Biochemist: The target is the proteasome lid subunit RPN8/RPN11 from Stakelama, possibly one domain of it: MKPEISSAILRQVMDRADRAGGQEVCGLLRGRGPVIRQALATANIAADPQRAFEIEPAALLRAHRLARRTGGLEILGCYHSHPNGRTDPSPRDAQAAAADEKLWLIVTPDSARLWRARPHGMLHGRFDPVAFGIRTGKRDIRAVTGVCRHRTVQGWSFELDYLTD

The starting binder is a nanobody: QVQLVESGGGSAQPGGSLRLSCAVSGSIDDVLYVGWFRQAPGKQRELVARIYIEPGLTNYADSVKGRFTISRDNGWNTVYLQSNSLKPEDSAVYYCNVELAVIIADSRNNYWGQGTQVTVSS

Predicted structure:
């Protein structure tokens, strides 16, 4: 099954990125199976938060504890923003990523793309792009194979984006 | 269900000081940060300073570093912005902002106060 996220969650993550004052925001993606049901915002404790992110370890422990105690949501991956406007992971992101099949949602204030960390991925030897669904209504899911973009007047737009070297 | 009340705005001379306060109440168990934004006429709202409740990390806009200090009381129910060495370009409406950590579809996780005017004149 392809991953799925609500447009409301995705917009709120992008809005958080917009409020960040030139710093990367970060957090955890939590859900059940392929469905992302929660984005957990965390502080970015990286030494250079304008160019890097680091999720504090206490947030990871808290998320694991909540999942165990409440029958709650699994950690499906993470998200972070790129103030430089790119939705592809950097070489630094690839160095930090374990090849654990977790999702990486890269956002800007108005755009997003989903990636999966893998052994020998297409980008930087780590990341493959991931097609996903955006739930825009109770029975309305839009497929995204590349970058999605939100515009306030037109709502969401979706485009196919090819990796080029 | 978060309520924010700003106070402490007003007029100052260049080089002067003001202390802004934000009283935070309601459902506050899940607060990620409390911060201050400002908006001058004809400009976009911009970050001034924020404080993450855990681990107490602070961020400042470059334009206010060394002049402004964000702090909180022991219970963190009130957050302060000590604004020193004020300049005419600091004139704006200042808004308290609270962001909750948990983002789910049908919940509000970002809250704004009503705003308080800061005016720096010569």

Where do they meet?

Structural biologist: The structures and binding effects are all model predictions, presumably reasonable but unmeasured. Numbering is sequential along each chain, with no antibody scheme.

The binder's CDR3 pairs with a target strand through backbone hydrogen bonds, Ala101 to target Ala41 and Ile103 to target Ala39. On a neighbouring target helix, Arg16 and Arg19 form salt bridges with binder Glu99. CDR1 and CDR2 reach the target loop around Thr42 and Ala43.

Biochemist: Can the first substitution, A101P, be regarded as beneficial?

Structural biologist: No, it is predicted to be highly detrimental. Ala101 bonds to the target strand, whereas the proline variant cannot be placed reliably. Proline restricts the backbone and might disturb this version of CDR3, but without a trustworthy pose the cause stays open.

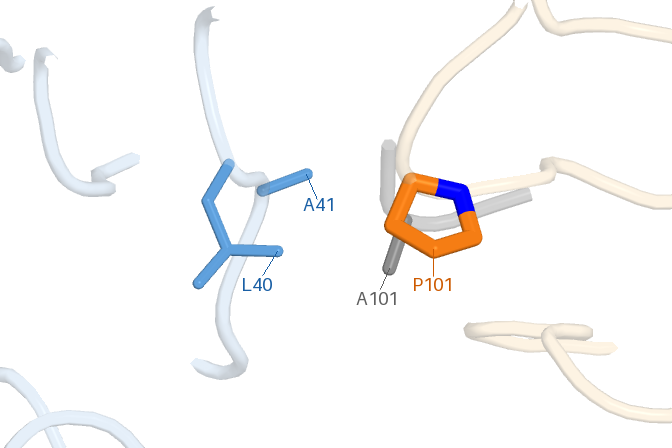
A101P overlaid on the earlier pose, with the old side chain gray, the new one orange, and target Leu40 and Ala41 blue. In every panel, a dashed line is a polar contact in that particular model; some don't hold up in repeat predictions, and the text doesn't count them.

Biochemist: Tell me plainly whether S107A helps or harms binding.

Structural biologist: It helps, by prediction, giving the best design so far. In CDR3, Ser107 only grazes target Gln12, and alanine makes no lasting contact. Elsewhere, binder Asn109 gains a backbone hydrogen bond to target Arg16, while binder Arg50 loses its bond to target Ala20. The benefit may be indirect, through loop shape.

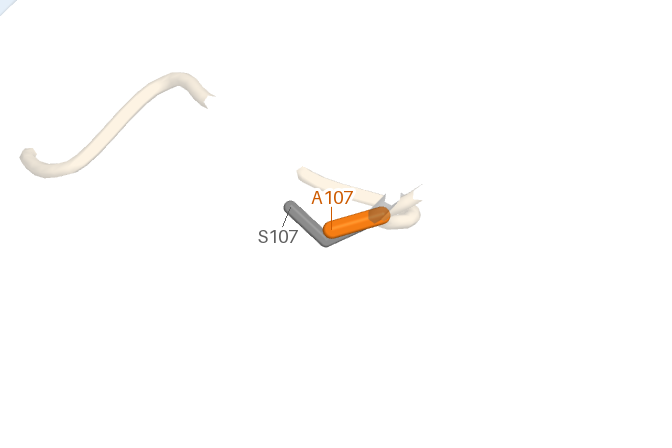
S107A, with no target residue near enough to draw.

Biochemist: Does adding L32Q and L100I make it bind more tightly?

Structural biologist: No, predicted binding is far weaker. In CDR1, Leu32 rests against target Ala41 and Thr42; glutamine keeps only Ala41. CDR3 position 100 retains its backbone bond to target Arg16, but binder Leu57 leaves target Ile45. A polar amide may suit that patch poorly, though either substitution could be responsible.

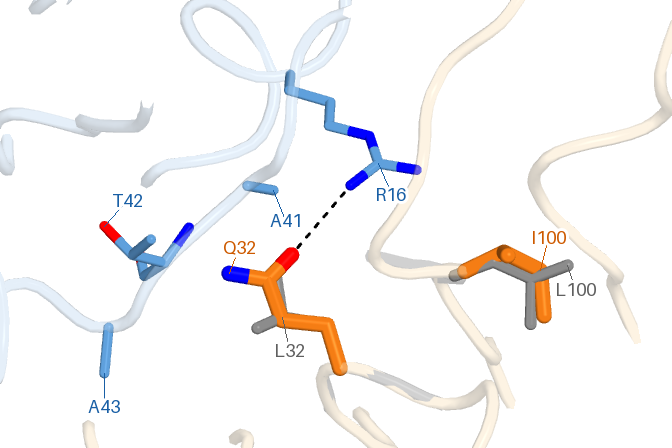
L32Q and L100I with target Arg16, Ala41, Thr42 and Ala43.

Biochemist: Will the target be bound less tightly after V102I?

Structural biologist: No, about equally tightly in the model. Both side chains lie against target Gln38, so the extra carbon in CDR3 seems to add little. Valine stays.

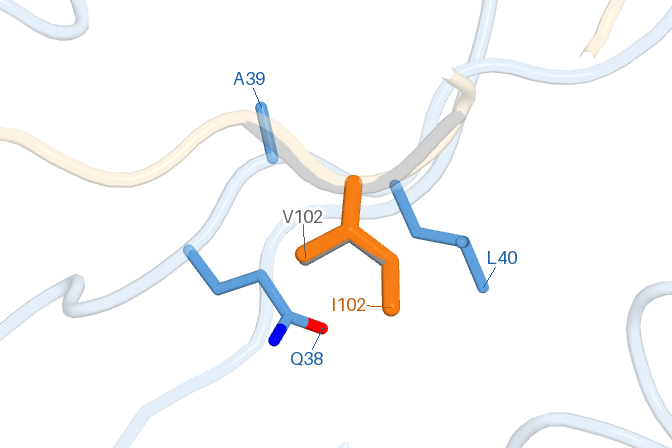
V102I beside target Gln38, Ala39 and Leu40.

Biochemist: Is I103T beneficial for engaging the target?

Structural biologist: No, it is computed to be very detrimental. Ile103 nestles among target Ile9, Gln12, Arg16 and Ala39 while pairing with the strand. With threonine the binder sits differently, and this residue merely brushes target Arg65. A smaller, polar side chain probably cannot fill the space between helix and strand.

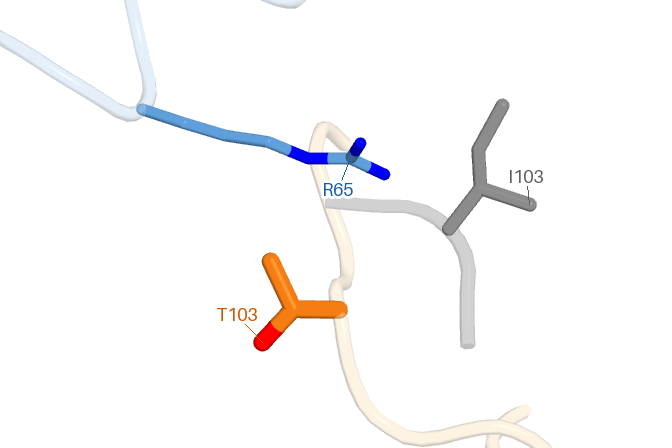
I103T near target Arg65, with the old binder overlaid on the new pose.

Biochemist: Does R50P help or harm?

Structural biologist: Neither, really, by prediction. In the best design so far, CDR2's Arg50 only skims target Arg19 and Ala20, and proline makes no persistent contact. There is apparently little to lose, and arginine stays.

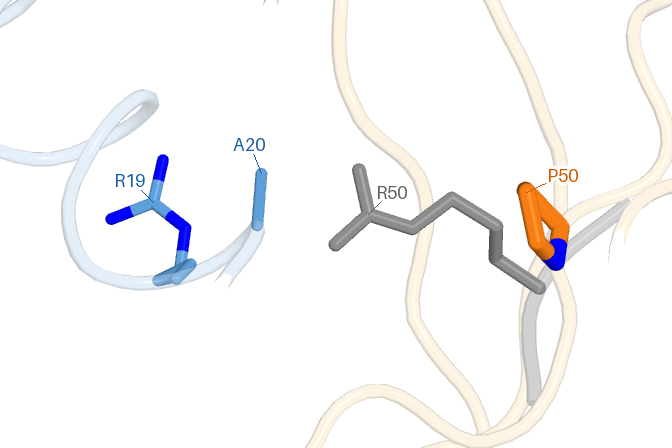
R50P with target Arg19 and Ala20.

Biochemist: Does the Y52E and P55K variant bind more tightly than the best design so far?

Structural biologist: No, predicted binding is essentially unchanged. In CDR2, Tyr52's packing against target Ala43 gives way to a glutamate near the like-charged target Glu56. Lys55 forms a salt bridge with Glu56, where proline hardly reached the target. Attraction may offset repulsion, though contacts also shift elsewhere, with losses at target Arg16 and Ile45. Neither substitution is kept.

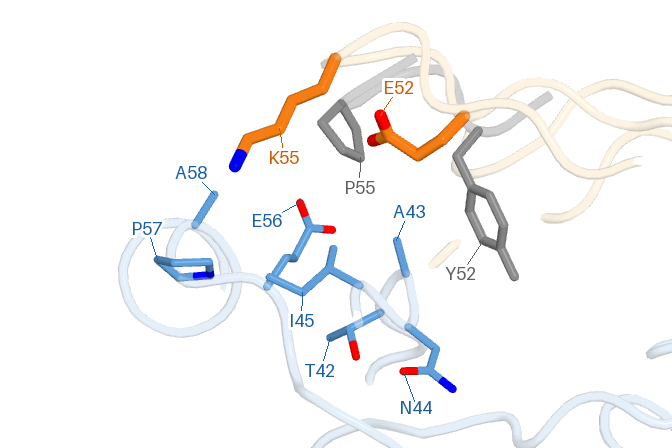
Y52E and P55K with target residues including Ala43, Ile45 and Glu56.

Biochemist: Will binding be looser after L32W and P55T?

Structural biologist: Yes, much looser in the model. Trp32 keeps leucine's contacts and adds target Arg16, while Thr55 settles against target Glu56. Binder Asn109 loses its backbone bond to Arg16. The contacts don't explain so large a drop; tryptophan's bulk is a suspect, but it is not tested alone.

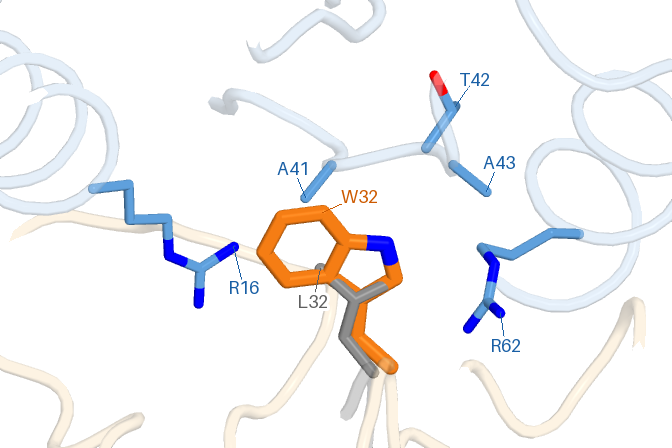
L32W with target Arg16, Ala41, Thr42, Ala43 and Arg62.

Biochemist: Can E54R with I104T be regarded as beneficial?

Structural biologist: Yes, the pair is predicted to be beneficial and joins S107A in the best design so far. In CDR2, Glu54's salt bridge with target Arg62 disappears, and arginine only grazes target Ala43 and Glu56. In CDR3, Thr104 keeps the packing against target Gln38 and adds a backbone hydrogen bond to target Gln12.

Binder Arg50 and Asn110 regain contacts with target Ala20 and Arg19 respectively, while binder Ile103 and Asn109 let go of target Arg16. Better seating along the helix is plausible, but neither substitution can take sole credit.

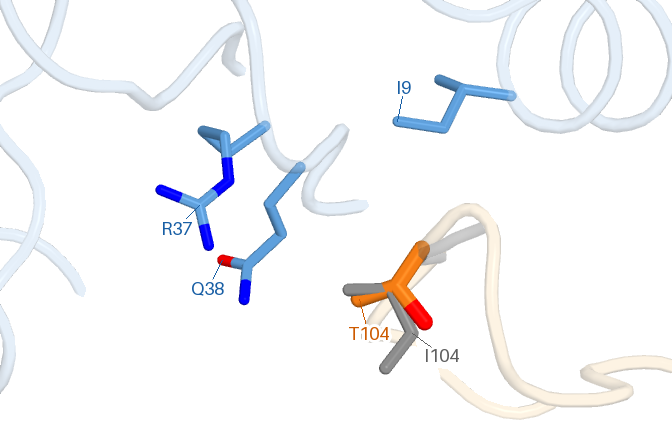
I104T with target Ile9, Arg37 and Gln38.

Biochemist: Tell me whether N109Y helps or harms.

Structural biologist: It harms predicted binding. CDR3's Asn109 scarcely meets target Gln12. Tyrosine packs there and hydrogen bonds to Gln12's backbone and to target Arg19. However, binder Asn110 leaves Arg19 and binder Leu57 leaves target Ile45, so the ring may displace more useful contacts than it supplies.

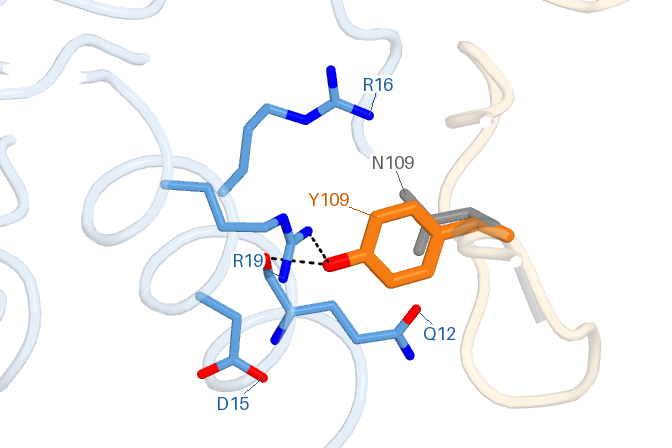
N109Y with target Gln12, Asp15, Arg16 and Arg19.

Biochemist: Does a variant with both A101P and V102I bind more tightly?

Structural biologist: No, modelled binding is essentially unchanged, and neither is kept. Ile102 meets target Gln38 as valine does. Pro101 preserves the backbone bond to target Ala41, presumably through its carbonyl, since proline has no amide hydrogen. The contrast with the first trial could reflect Ile102 or the substitutions adopted since.

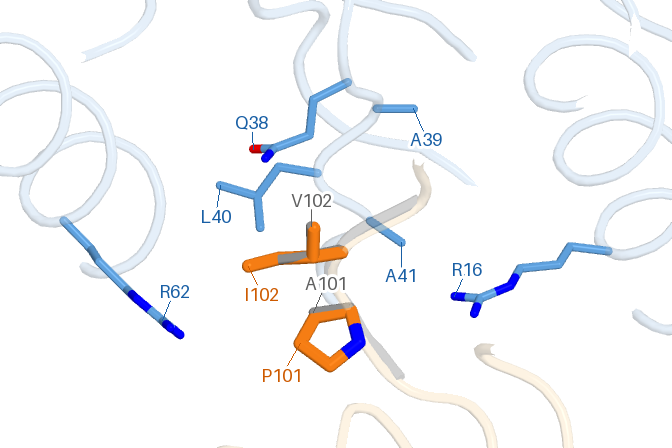
A101P and V102I with target residues including Gln38 and Ala41.

Biochemist: Will V102I alone now loosen binding?

Structural biologist: No, it is expected to be about as tight. The contact with target Gln38 persists, and binder Leu57 slips off target Ile45 at no evident cost. Valine again stays.

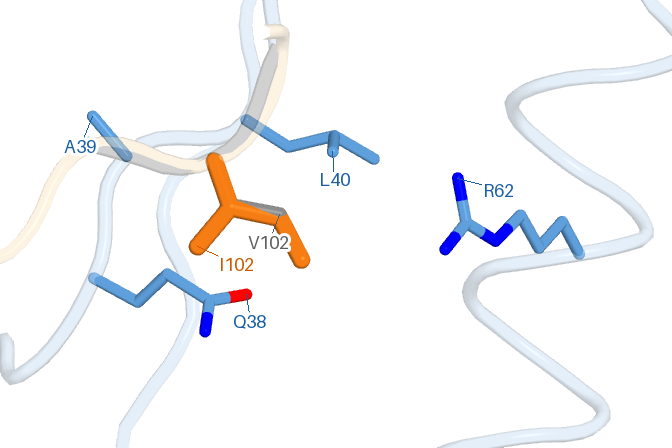
V102I with target Gln38, Ala39, Leu40 and Arg62.

Biochemist: Is P55I beneficial?

Structural biologist: No, it is predicted to be inconsequential. Pro55 lightly brushes target Ala43, Ile45 and Glu56. Isoleucine leans on Glu56, but binder Leu57 loses Ile45, perhaps an even trade. Proline stays.

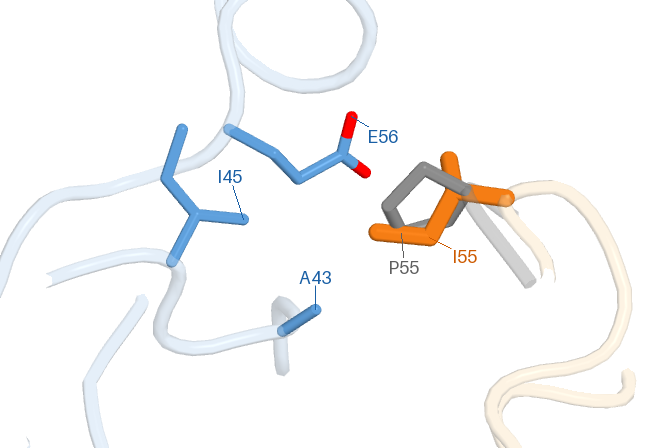
P55I with target Ala43, Ile45 and Glu56.

Biochemist: Plainly, does I103P help or harm?

Structural biologist: It harms predicted binding greatly. Proline still touches target Gln12 but loses target Ile9 and Ala39, including the backbone pairing. It lacks both isoleucine's reach and its amide hydrogen. Together with the threonine trial, this suggests that hydrophobic packing and strand pairing support each other here.

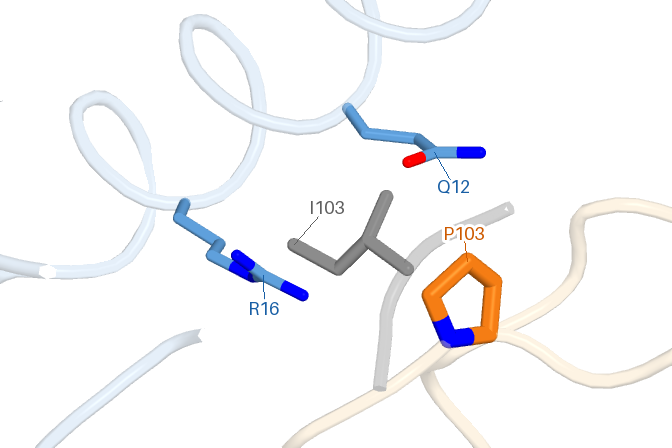
I103P with target Gln12 and Arg16, the old binder overlaid on the new pose.

Biochemist: Do P55L and V102I together give tighter binding?

Structural biologist: No, computed binding is much the same. Leu55, like proline, hardly reaches target Glu56, and Ile102 stays against target Gln38. Binder Tyr33 and Tyr52 gain contacts with target Ala43 and Glu56 respectively, while contacts with target Ala20 and Ile45 are lost. These shifts may cancel, and the pair is dropped.

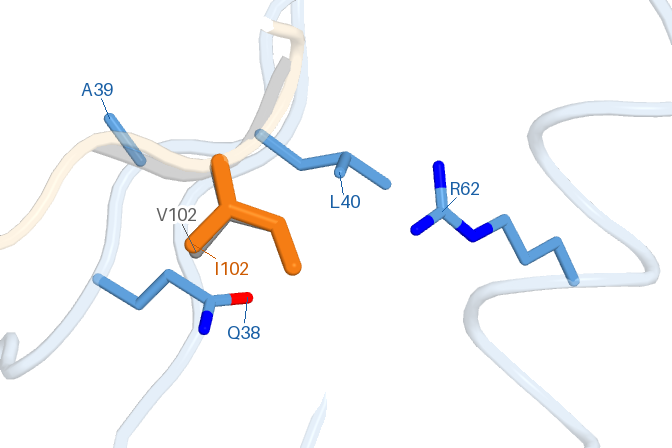
V102I beside target Gln38, Ala39, Leu40 and Arg62.

Biochemist: Will the target be bound less tightly after Y52R?

Structural biologist: Yes, far less tightly, by prediction. Tyrosine rests against target Ala43, whereas arginine only skims target Thr42. Binder Arg54 gains a salt bridge with target Glu56, but binder Leu32 loses Thr42, framework Phe37 loses target Arg19, and binder Arg50 comes close to that positive charge. Another arginine in CDR2 seems to unsettle the wider interface.

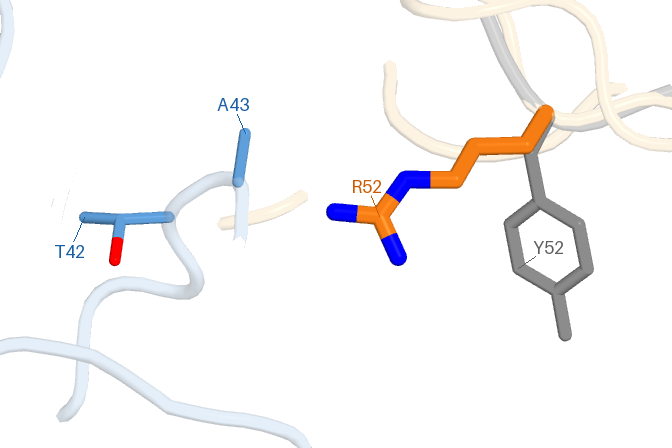
Y52R with target Thr42 and Ala43, the old binder overlaid on the new pose.

Biochemist: Can A101P with R108E be regarded as beneficial?

Structural biologist: No, the pair is inconsequential in the model and is not kept. Pro101 again holds the backbone bond to target Ala41, so its tolerance does not require Ile102. In CDR3, Arg108 has no stable target partner; glutamate forms a salt bridge with target Arg11, perhaps too exposed to water to add much.

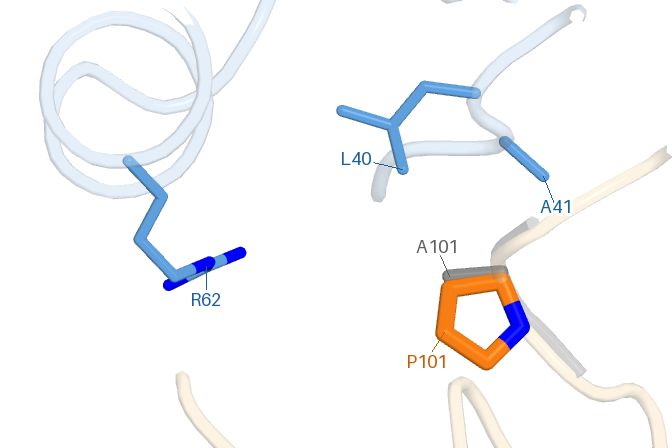
A101P with target Leu40, Ala41 and Arg62.

Biochemist: Which design is best overall?

Structural biologist: The one carrying E54R, I104T and S107A, with a confidently modelled interface and better predicted binding than the start: QVQLVESGGGSAQPGGSLRLSCAVSGSIDDVLYVGWFRQAPGKQRELVARIYIRPGLTNYADSVKGRFTISRDNGWNTVYLQSNSLKPEDSAVYYCNVELAVITADARNNYWGQGTQVTVSS

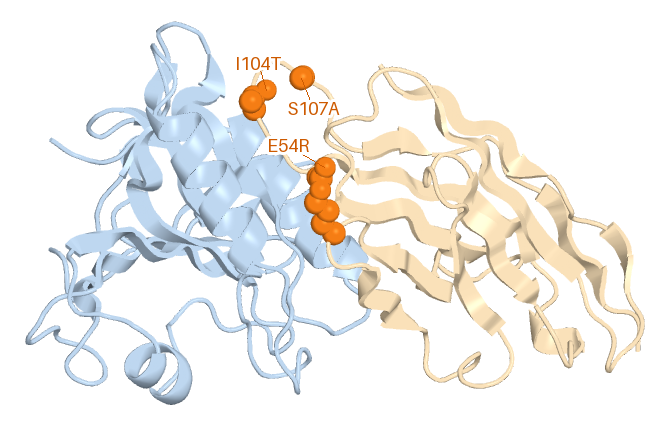
The final complex, target pale blue and binder pale orange, with side chains that differ from the start as orange spheres.

Biochemist: What does this target want from a binder?

Structural biologist: The predictions favor a CDR3 whose backbone at 101 and 103 pairs with target Ala41 and Ala39, with hydrophobic Ile103 between strand and helix. Binder Glu99 meets target Arg16 and Arg19, and the framework aromatics Phe37 and Trp112 lie against Arg19, though no trial varies those binder residues.

On the binder, they also favor Ala107, Arg54 together with Thr104, and Leu32 and Tyr52 against the target surface from Ala41 to Ala43. Position 102 accepts valine or isoleucine, and 55 accepts several side chains without gain.

They argue against threonine or proline at 103, arginine at 52 and tyrosine at 109. Glutamine and tryptophan at 32 are suspect, though seen only alongside other substitutions, and proline at 101 depends on the surrounding sequence. Preserving the central packing appears to matter more than adding salt bridges at the edge.